# Substitutions in a minibinder against a MarR family regulator

The target was a MarR family transcriptional regulator from Spirochaetia.

Target sequence: MYTDKNLGEQLLTTLDACNAQIQATFTELLEPYDLTLTEYRALQILWTEDGLASKQLARKLGKEGSSITPMVKSLEEKHFVQRRENPADARSACVFLTEKGKQARIPARTLDGQLLACLKHSGSLQEADLYTLLRLLDKALISLRT

Starting binder sequence: EEELIRQIPEELRPEARRILAEIRKDMRESGRPGIPSREIRRKIWDLGMKMDDRSVDPFEELVEQAILEN

The two are predicted to dock like this:
């Protein structure tokens, strides 16, 4: 069988499918917490670097600045963040975590274990396999960006 | 298990134990293995909101173990 003939296409197709399913699973895990996946990713960035201008937050999310305005407004309405004047540019708002937003980092760490349990529950994937996968993906990223 | 529970604040341990028992029951009775019910996931979050960095890691590990136990 010539299964390796289209290895590049097989990699693309399989990675797309895995990513889509992981995102769908994580979205389901987040549903009881009143967070979308994009909102969660924004919080993850802010937990590392609070007070980012909207443009900086969009860039770190890999999105255009105008596309995240509804998501930031949603987070503000849910009391995870508040927008304040940008000290470097009075016309650009900075996004700051509220106390609720800061504390949410703590229970969010249980989401990692829940995702891992989803991956391991059938028994076909062991923790060692997941570490190997991560290492190989990291090597691929380095190769593609160099 | 008991070593991880000791790392959780004493006042939170009874609720943590109840949640773990609910997870185990749900995994045995649910048609959807690997993901606790919505209600249980909410309880996990709510308890985590009362924790700090030191206590949440052992709690996360206990939750994962409870989900994977049959």
């Amino acid at each position: 069988m010539y299964t390796d003939k289209n290895l590049g296409e097989q990699l693309l197709t399989t990675l797309d499918a895995c990513n889509a399913q992981i995102q769908a699973t994580f979205t389901e895990l987040l549903e009881p917490y009143d967070l979308t996946l994009t909102e969660y990713r924004a919080l993850q960035i802010l937990w590392t670097e609070d007070g980012l201008a909207s443009k900086q937050l969009a860039r770190k999310l890999g999105k255009e600045g105008s596309s995240i305005t509804p998501m930031v407004k949603s987070l503000e309405e849910k009391h995870f963040v508040q927008r304040r004047e940008n000290p470097a540019d009075a016309r650009s708002a900075c996004v700051f975590l509220t106390e609720k937003g800061k504390q949410a980092r703590i229970p969010a760490r249980t989401l990692d274990g829940q995702l891992l349990a989803c991956l391991k529950h059938s028994g076909s994937l062991q923790e060692a396999d997941l570490y190997t996968l991560l290492r190989l993906l990291d090597k691929a990223l380095i190769s593609l960006r160099t | 298990e008991e070593e991880l529970i000791r790392q959780i604040p004493e006042e939170l341990r009874p609720e943590a134990r109840r949640i773990l028992a609910e997870i185990r029951k749900d995994m045995r009775e649910s048609g959807r293995p690997g993901i606790p019910s919505r209600e249980i996931r909410r309880k996990i979050w709510d308890l985590g909101m009362k924790m700090d960095d030191r206590s949440v890691d052992p709690f996360e590990e206990l939750v994962e173990q409870a989900i994977l136990e049959n």

All structures, and all gains, losses and neutral effects on binding, were computed rather than measured.

(1) For the I35R variant, binding was expected to be weaker than that of the starting design. In a binder loop, Ile35 had rested against target Cys118. Arginine kept that contact and added a hydrogen bond to target Thr25 and a salt bridge to Glu28, while binder Leu68 lost touch with target His121. The new polar contacts may not have repaid the cost of drawing a charged group out of water. Ile35 was retained.

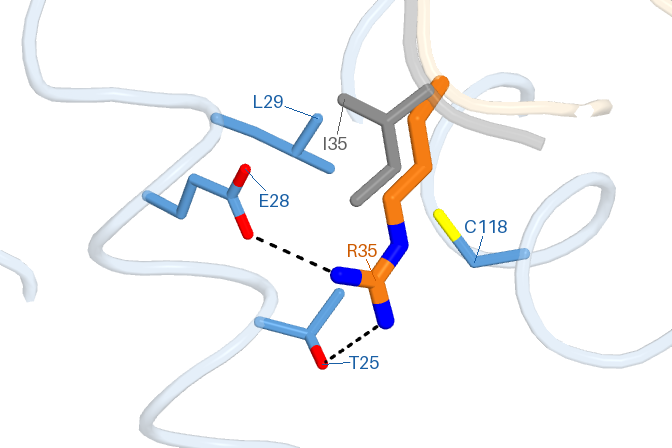
I35R with target Thr25, Glu28, Leu29 and Cys118, showing the old side chain in gray, the new one in orange and target residues in blue. Throughout, dashed lines are the polar contacts of just the one model drawn; the text goes by what most predictions agree on, which may be fewer bonds.

(2) For binding to the target, R41K, G48F and D52E together were predicted to be very harmful. Arg41, in binder helix 3, had hydrogen-bonded to the backbone of target Glu28 and lain against Leu29, Pro32 and Tyr33, whereas binder Gly48 and Asp52 had only grazed the target. The variant could not be placed reliably and was discarded. Lysine may have failed to replace arginine's guanidinium group, or phenylalanine may have lacked room, but the effects could not be separated.

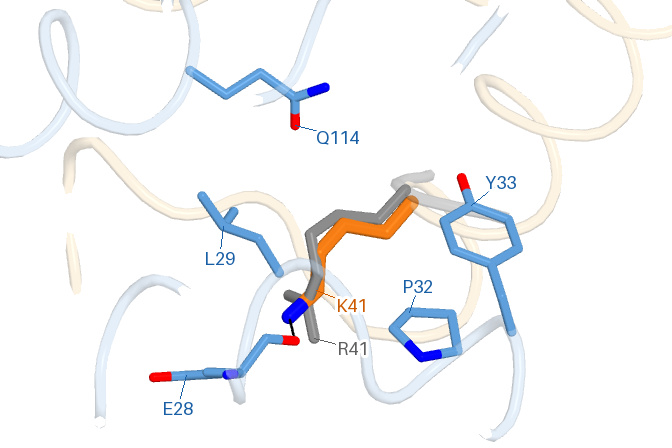
R41K with target Glu28, Leu29, Pro32, Tyr33 and Gln114.

(3) The E60S variant was one to keep, with better predicted binding, and became the best design so far. Glu60, in binder helix 4, had contacted target Thr110 and Gly113 but held its negative charge close to Asp112. Serine still touched Thr110, although the hydrogen bond to the Gly113 backbone disappeared, as did the contact of binder Phe59 with Thr110. Relief of charge repulsion probably outweighed these losses.

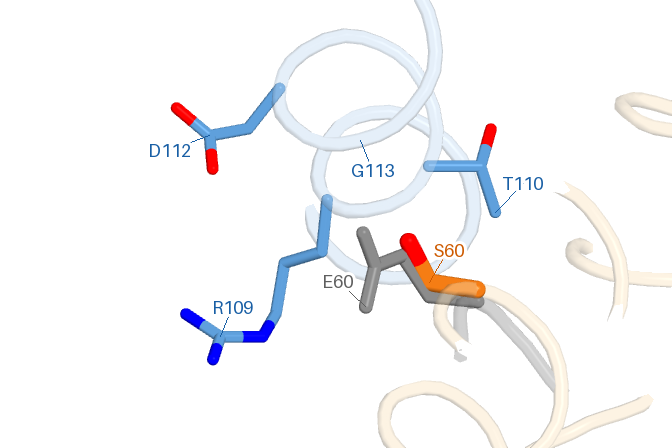
E60S with target Arg109, Thr110, Asp112 and Gly113.

(4) What M49A did to modelled binding was strengthen it. Met49, in binder helix 3, had touched target Gln103 and Pro107, and alanine kept only the Pro107 contact. Backbone hydrogen bonds from binder positions 49 and 51 to Gln103 were lost. Along binder helix 4, however, Phe59 regained target Thr110, Ser60 exchanged its Thr110 contact for a hydrogen bond to the Gly113 backbone, and Glu64 reached target Leu116. The smaller side chain may have let the binder settle more favorably, and it was carried forward.

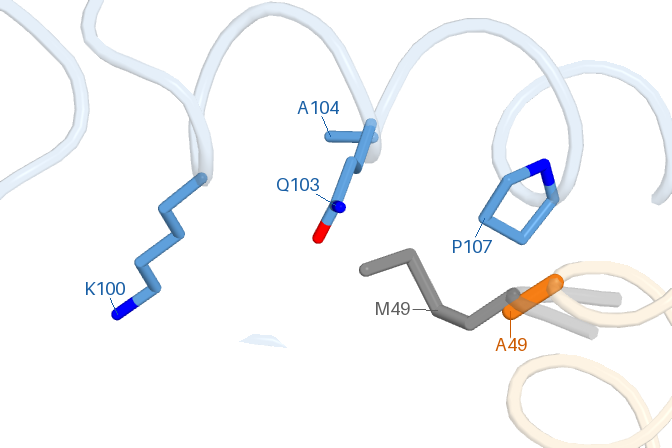
M49A with target Lys100, Gln103, Ala104 and Pro107.

(5) The binder was changed by E61R, and what followed for predicted binding was essentially no net effect. Glu61, in binder helix 4, had no lasting partner on the target. Arginine formed a salt bridge with target Glu127 but also approached the positive Lys120, so attraction and repulsion may have cancelled. The best design so far was unchanged.

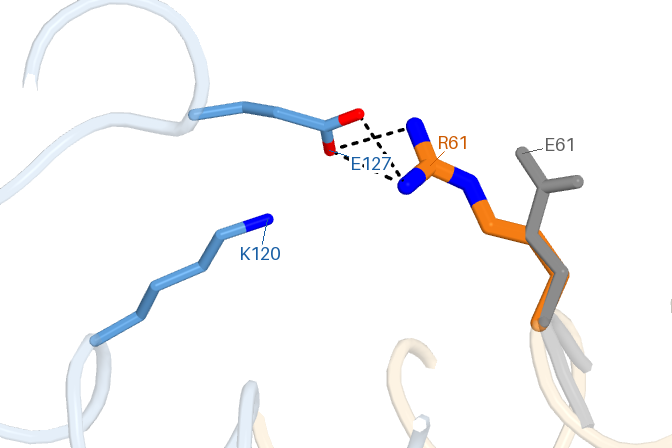
E61R with target Lys120 and Glu127.

(6) As a result of M51I, D52E and L68I, computed affinity fell. In a binder loop, position 51 skimmed target Ile106 both before and after, while position 52 lost its faint contact with that residue. In helix 4, Ile68 still met target Ala117 and Lys120 but, unlike leucine, missed His121. Branching nearer the backbone may have altered its reach, although no single substitution could be blamed. None was kept.

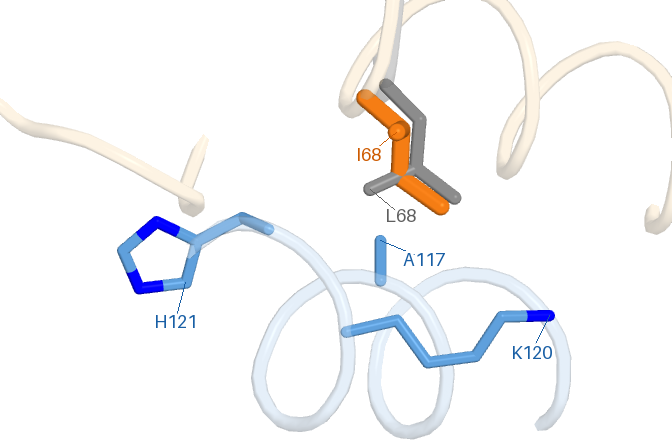
L68I with target Ala117, Lys120 and His121.

(7) For the V56Y variant, binding was expected to be far weaker than that of the best design so far. Val56, in binder helix 4, had fitted against target Ile106 and Arg109. Tyrosine additionally touched Pro107 and Thr110 and hydrogen-bonded to the latter. Yet binder Phe59 lost Thr110, and Ser60 lost its hydrogen bonds to the target backbone at Arg109 and Gly113. The large ring seemed to make its contacts at its neighbors' expense, and valine stayed.

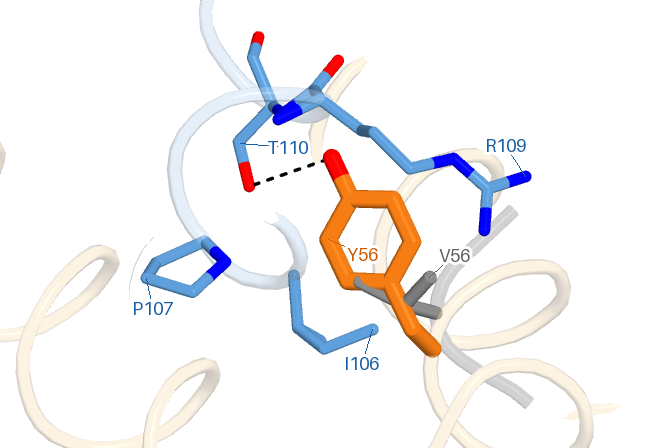
V56Y with target Ile106, Pro107, Arg109 and Thr110.

(8) For binding to the target, V56Q, D57W and F59H together were predicted to be severely harmful. In binder helix 4, Val56 had touched target Ile106 and Arg109, Asp57 had formed a salt bridge with Arg109, and Phe59 had leaned on Thr110. No dependable arrangement of the complex emerged, leaving the new contacts unknown. Making nonpolar positions polar while removing an acidic partner of Arg109 plausibly spoiled the match to this target helix. The variant was dropped.

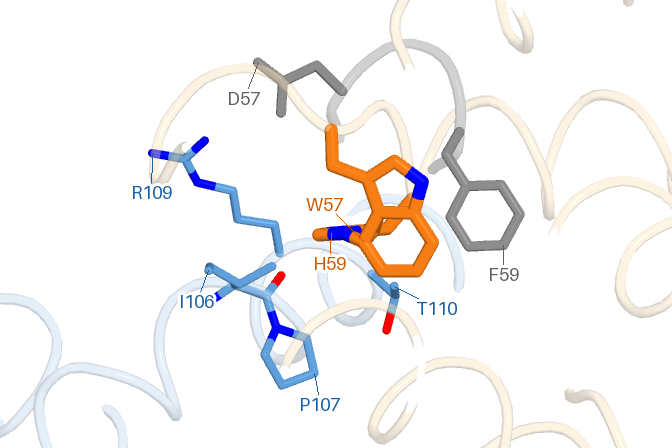
F59H and D57W with target Ile106, Pro107, Arg109 and Thr110.

(9) The D53E variant brought no clear gain or loss in predicted binding. Asp53, in binder helix 4, had formed salt bridges with target Arg105 and Arg109. The longer glutamate kept the Arg105 bridge and packed against Arg105 and Ile106, which perhaps compensated for losing Arg109. The best design so far remained as it was.

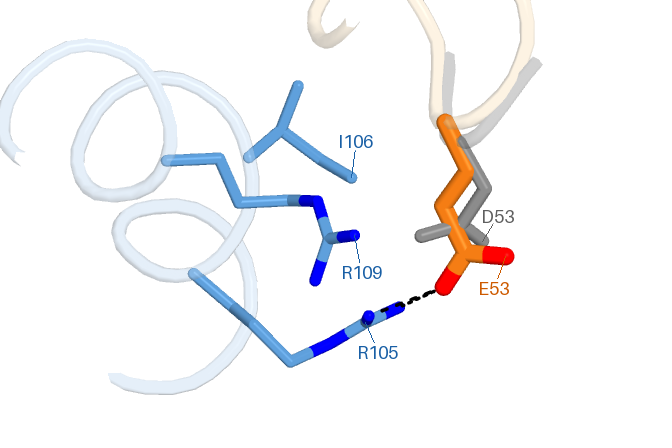
D53E with target Arg105, Ile106 and Arg109.

(10) What I44N did to modelled binding was weaken it greatly. Ile44, in binder helix 3, had packed against target Thr110, and asparagine hydrogen-bonded to that residue instead. Threonine offers both a methyl and a hydroxyl group, and the result suggested that nonpolar packing was worth more here than a hydrogen bond. Added contacts of binder Arg41 with target Leu29 and binder Ser60 with Thr110 did not rescue the variant, so Ile44 was retained.

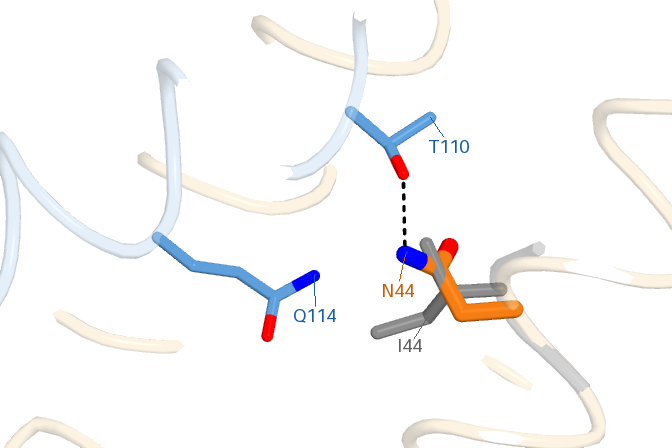
I44N with target Thr110 and Gln114.

(11) The binder was changed by R41Y, V56I and L68F, and what followed was a large predicted impairment of binding. Binder Arg41 had hydrogen-bonded to the backbone of target Glu28, Val56 had met target Ile106 and Arg109, and Leu68 had covered target Ala117, Lys120 and His121. The variant's position on the target was too uncertain for contacts to be assigned. Loss of the arginine or added bulk at the other sites could have been responsible, and all three substitutions were set aside.

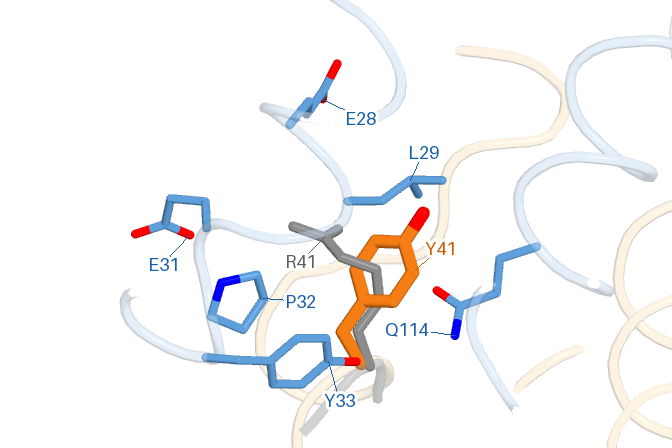
R41Y, with the variant superimposed on the earlier design's pose, beside target Glu28, Leu29, Pro32 and Tyr33.

(12) As a result of G34A, D53E and E61R, computed affinity rose, and this variant became the best design so far. In a binder loop, Gly34 had only brushed the target, whereas alanine packed against target Cys118 and His121, and neighboring Ile35 gained target Glu28. Binder Glu53 bridged target Arg105 and Arg109 and lay along the latter, while Arg61 again paired with target Glu127 near Lys120. Because D53E and E61R had each been neutral alone, alanine's methyl group was a plausible contributor. G34A was never tested alone, however, and the gain may have needed the combination.

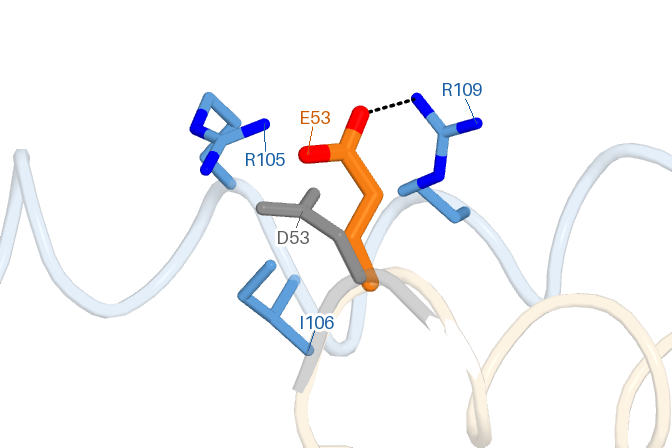
D53E in the combined variant, with target Arg105, Ile106 and Arg109.

(13) For the R38K variant, binding was expected to be on par with that of the best design so far. In binder helix 3, lysine reproduced arginine's packing against target Glu31 and Pro32 and its salt bridge to Glu31. Either long, positively charged side chain apparently served, and Arg38 was left in place.

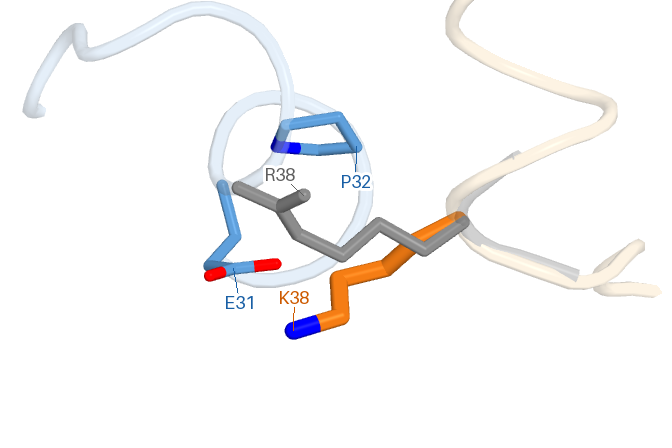
R38K with target Glu31 and Pro32.

(14) For binding to the target, R32N, I35Y and S60T together were predicted to be highly detrimental. In the binder loop, Asn32 made a backbone hydrogen bond to target His121 where arginine had no stable contact, and Tyr35 kept target Leu29 and Cys118 but lost Glu28. In helix 4, Thr60 touched target Thr110 but lacked serine's hydrogen bonds to the target backbone. Binder Ala34 also lost target Cys118, and Glu53 lost target Arg109. Extra bulk at position 35 or 60 may have shifted the binder, though neither was isolated. The variant was rejected.

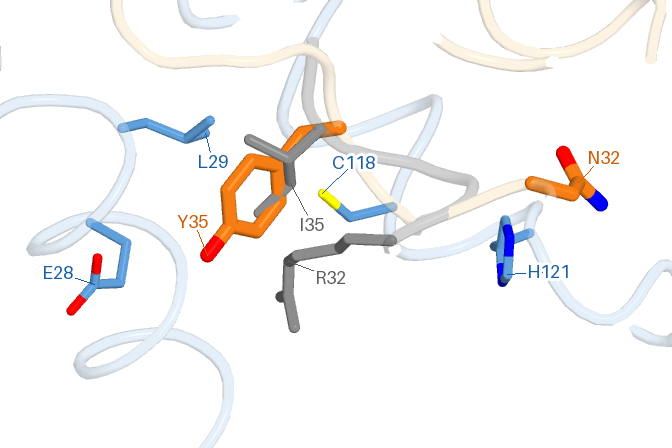
I35Y and R32N with target Glu28, Leu29, Cys118 and His121.

(15) The R42I variant offered neither gain nor loss in predicted binding. Arg42, in binder helix 3, had been only marginally in contact with target Pro32 and Tyr33, and isoleucine packed against Pro32. Elsewhere, binder Glu53 gained packing with target Arg105 but lost Arg109, and binder Leu68 lost target His121. These changes may have balanced, and the substitution was not adopted.

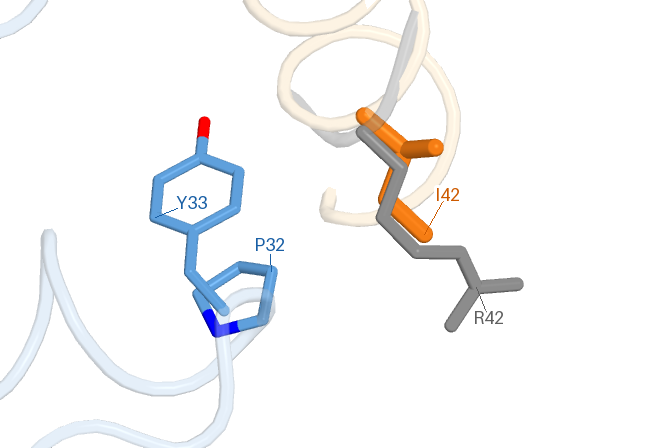
R42I with target Pro32 and Tyr33.

(16) What R32K, I44L and W45F did to modelled binding was weaken it sharply. In binder helix 3, Trp45 had spanned target Tyr33, Ala104, Pro107 and Ala108, but phenylalanine missed the alanines, and Leu44 met target Gln114 in place of Thr110. Lys32, in the binder loop, gained a backbone hydrogen bond to target His121, while binder Glu53 and Leu68 lost Arg109 and His121, respectively. Poorer nonpolar packing was a likely cause, though it could not be assigned to one substitution. The variant was discarded.

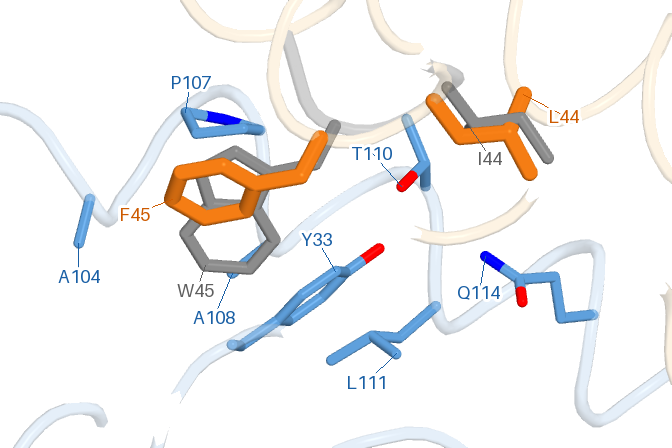
W45F and I44L with target Tyr33, Ala104, Pro107, Ala108, Thr110 and Gln114.

The best design overall was variant 12, carrying G34A, M49A, D53E, E60S and E61R. It was predicted to bind far better than the starting design, and its interface was modelled with confidence.

Final binder sequence: EEELIRQIPEELRPEARRILAEIRKDMRESGRPAIPSREIRRKIWDLGAKMDERSVDPFSRLVEQAILEN

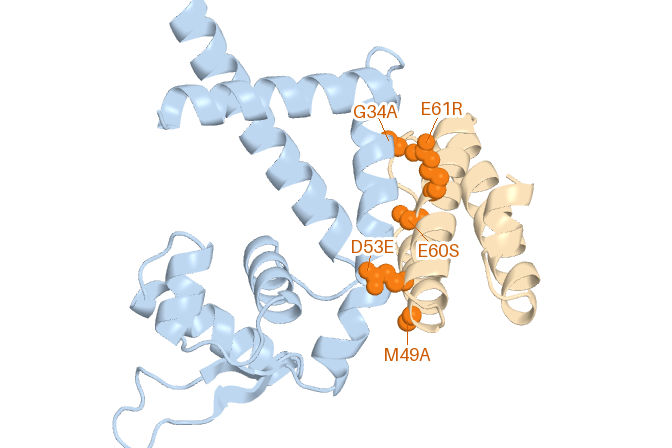
The whole final complex, with the target in pale blue, the binder in pale orange and the side chains that differ from the start as orange spheres.

For this target, the predictions favored closely fitted nonpolar side chains: binder Ile44 and Phe59 against target Thr110, Trp45 across target Tyr33, Ala104, Pro107 and Ala108, and a compact Val56 beside target Ile106 and Arg109. Binder Ala34, Ile35, Ile67 and Leu68 extended this packing around target Ala117, Cys118 and His121. Small residues were favored at binder positions 49 and 60, with an uncharged serine at 60 hydrogen-bonding to the target backbone.

Among polar contacts, the favored design kept binder Arg41 against the backbone of target Glu28 and Leu29. It also placed a positive residue at binder position 38 opposite target Glu31, acidic residues at 53 and 57 facing the target's Arg105 and Arg109 patch, and Glu64 opposite target Lys120. The predictions argued against a negative charge near target Asp112 and, in the binder, against arginine at 35, asparagine at 44 and tyrosine at 56. Replacements of binder Arg41, Trp45, Phe59 and Leu68 also fared poorly, but were tried only alongside other substitutions. An added hydrogen bond or salt bridge was not by itself enough to improve predicted binding.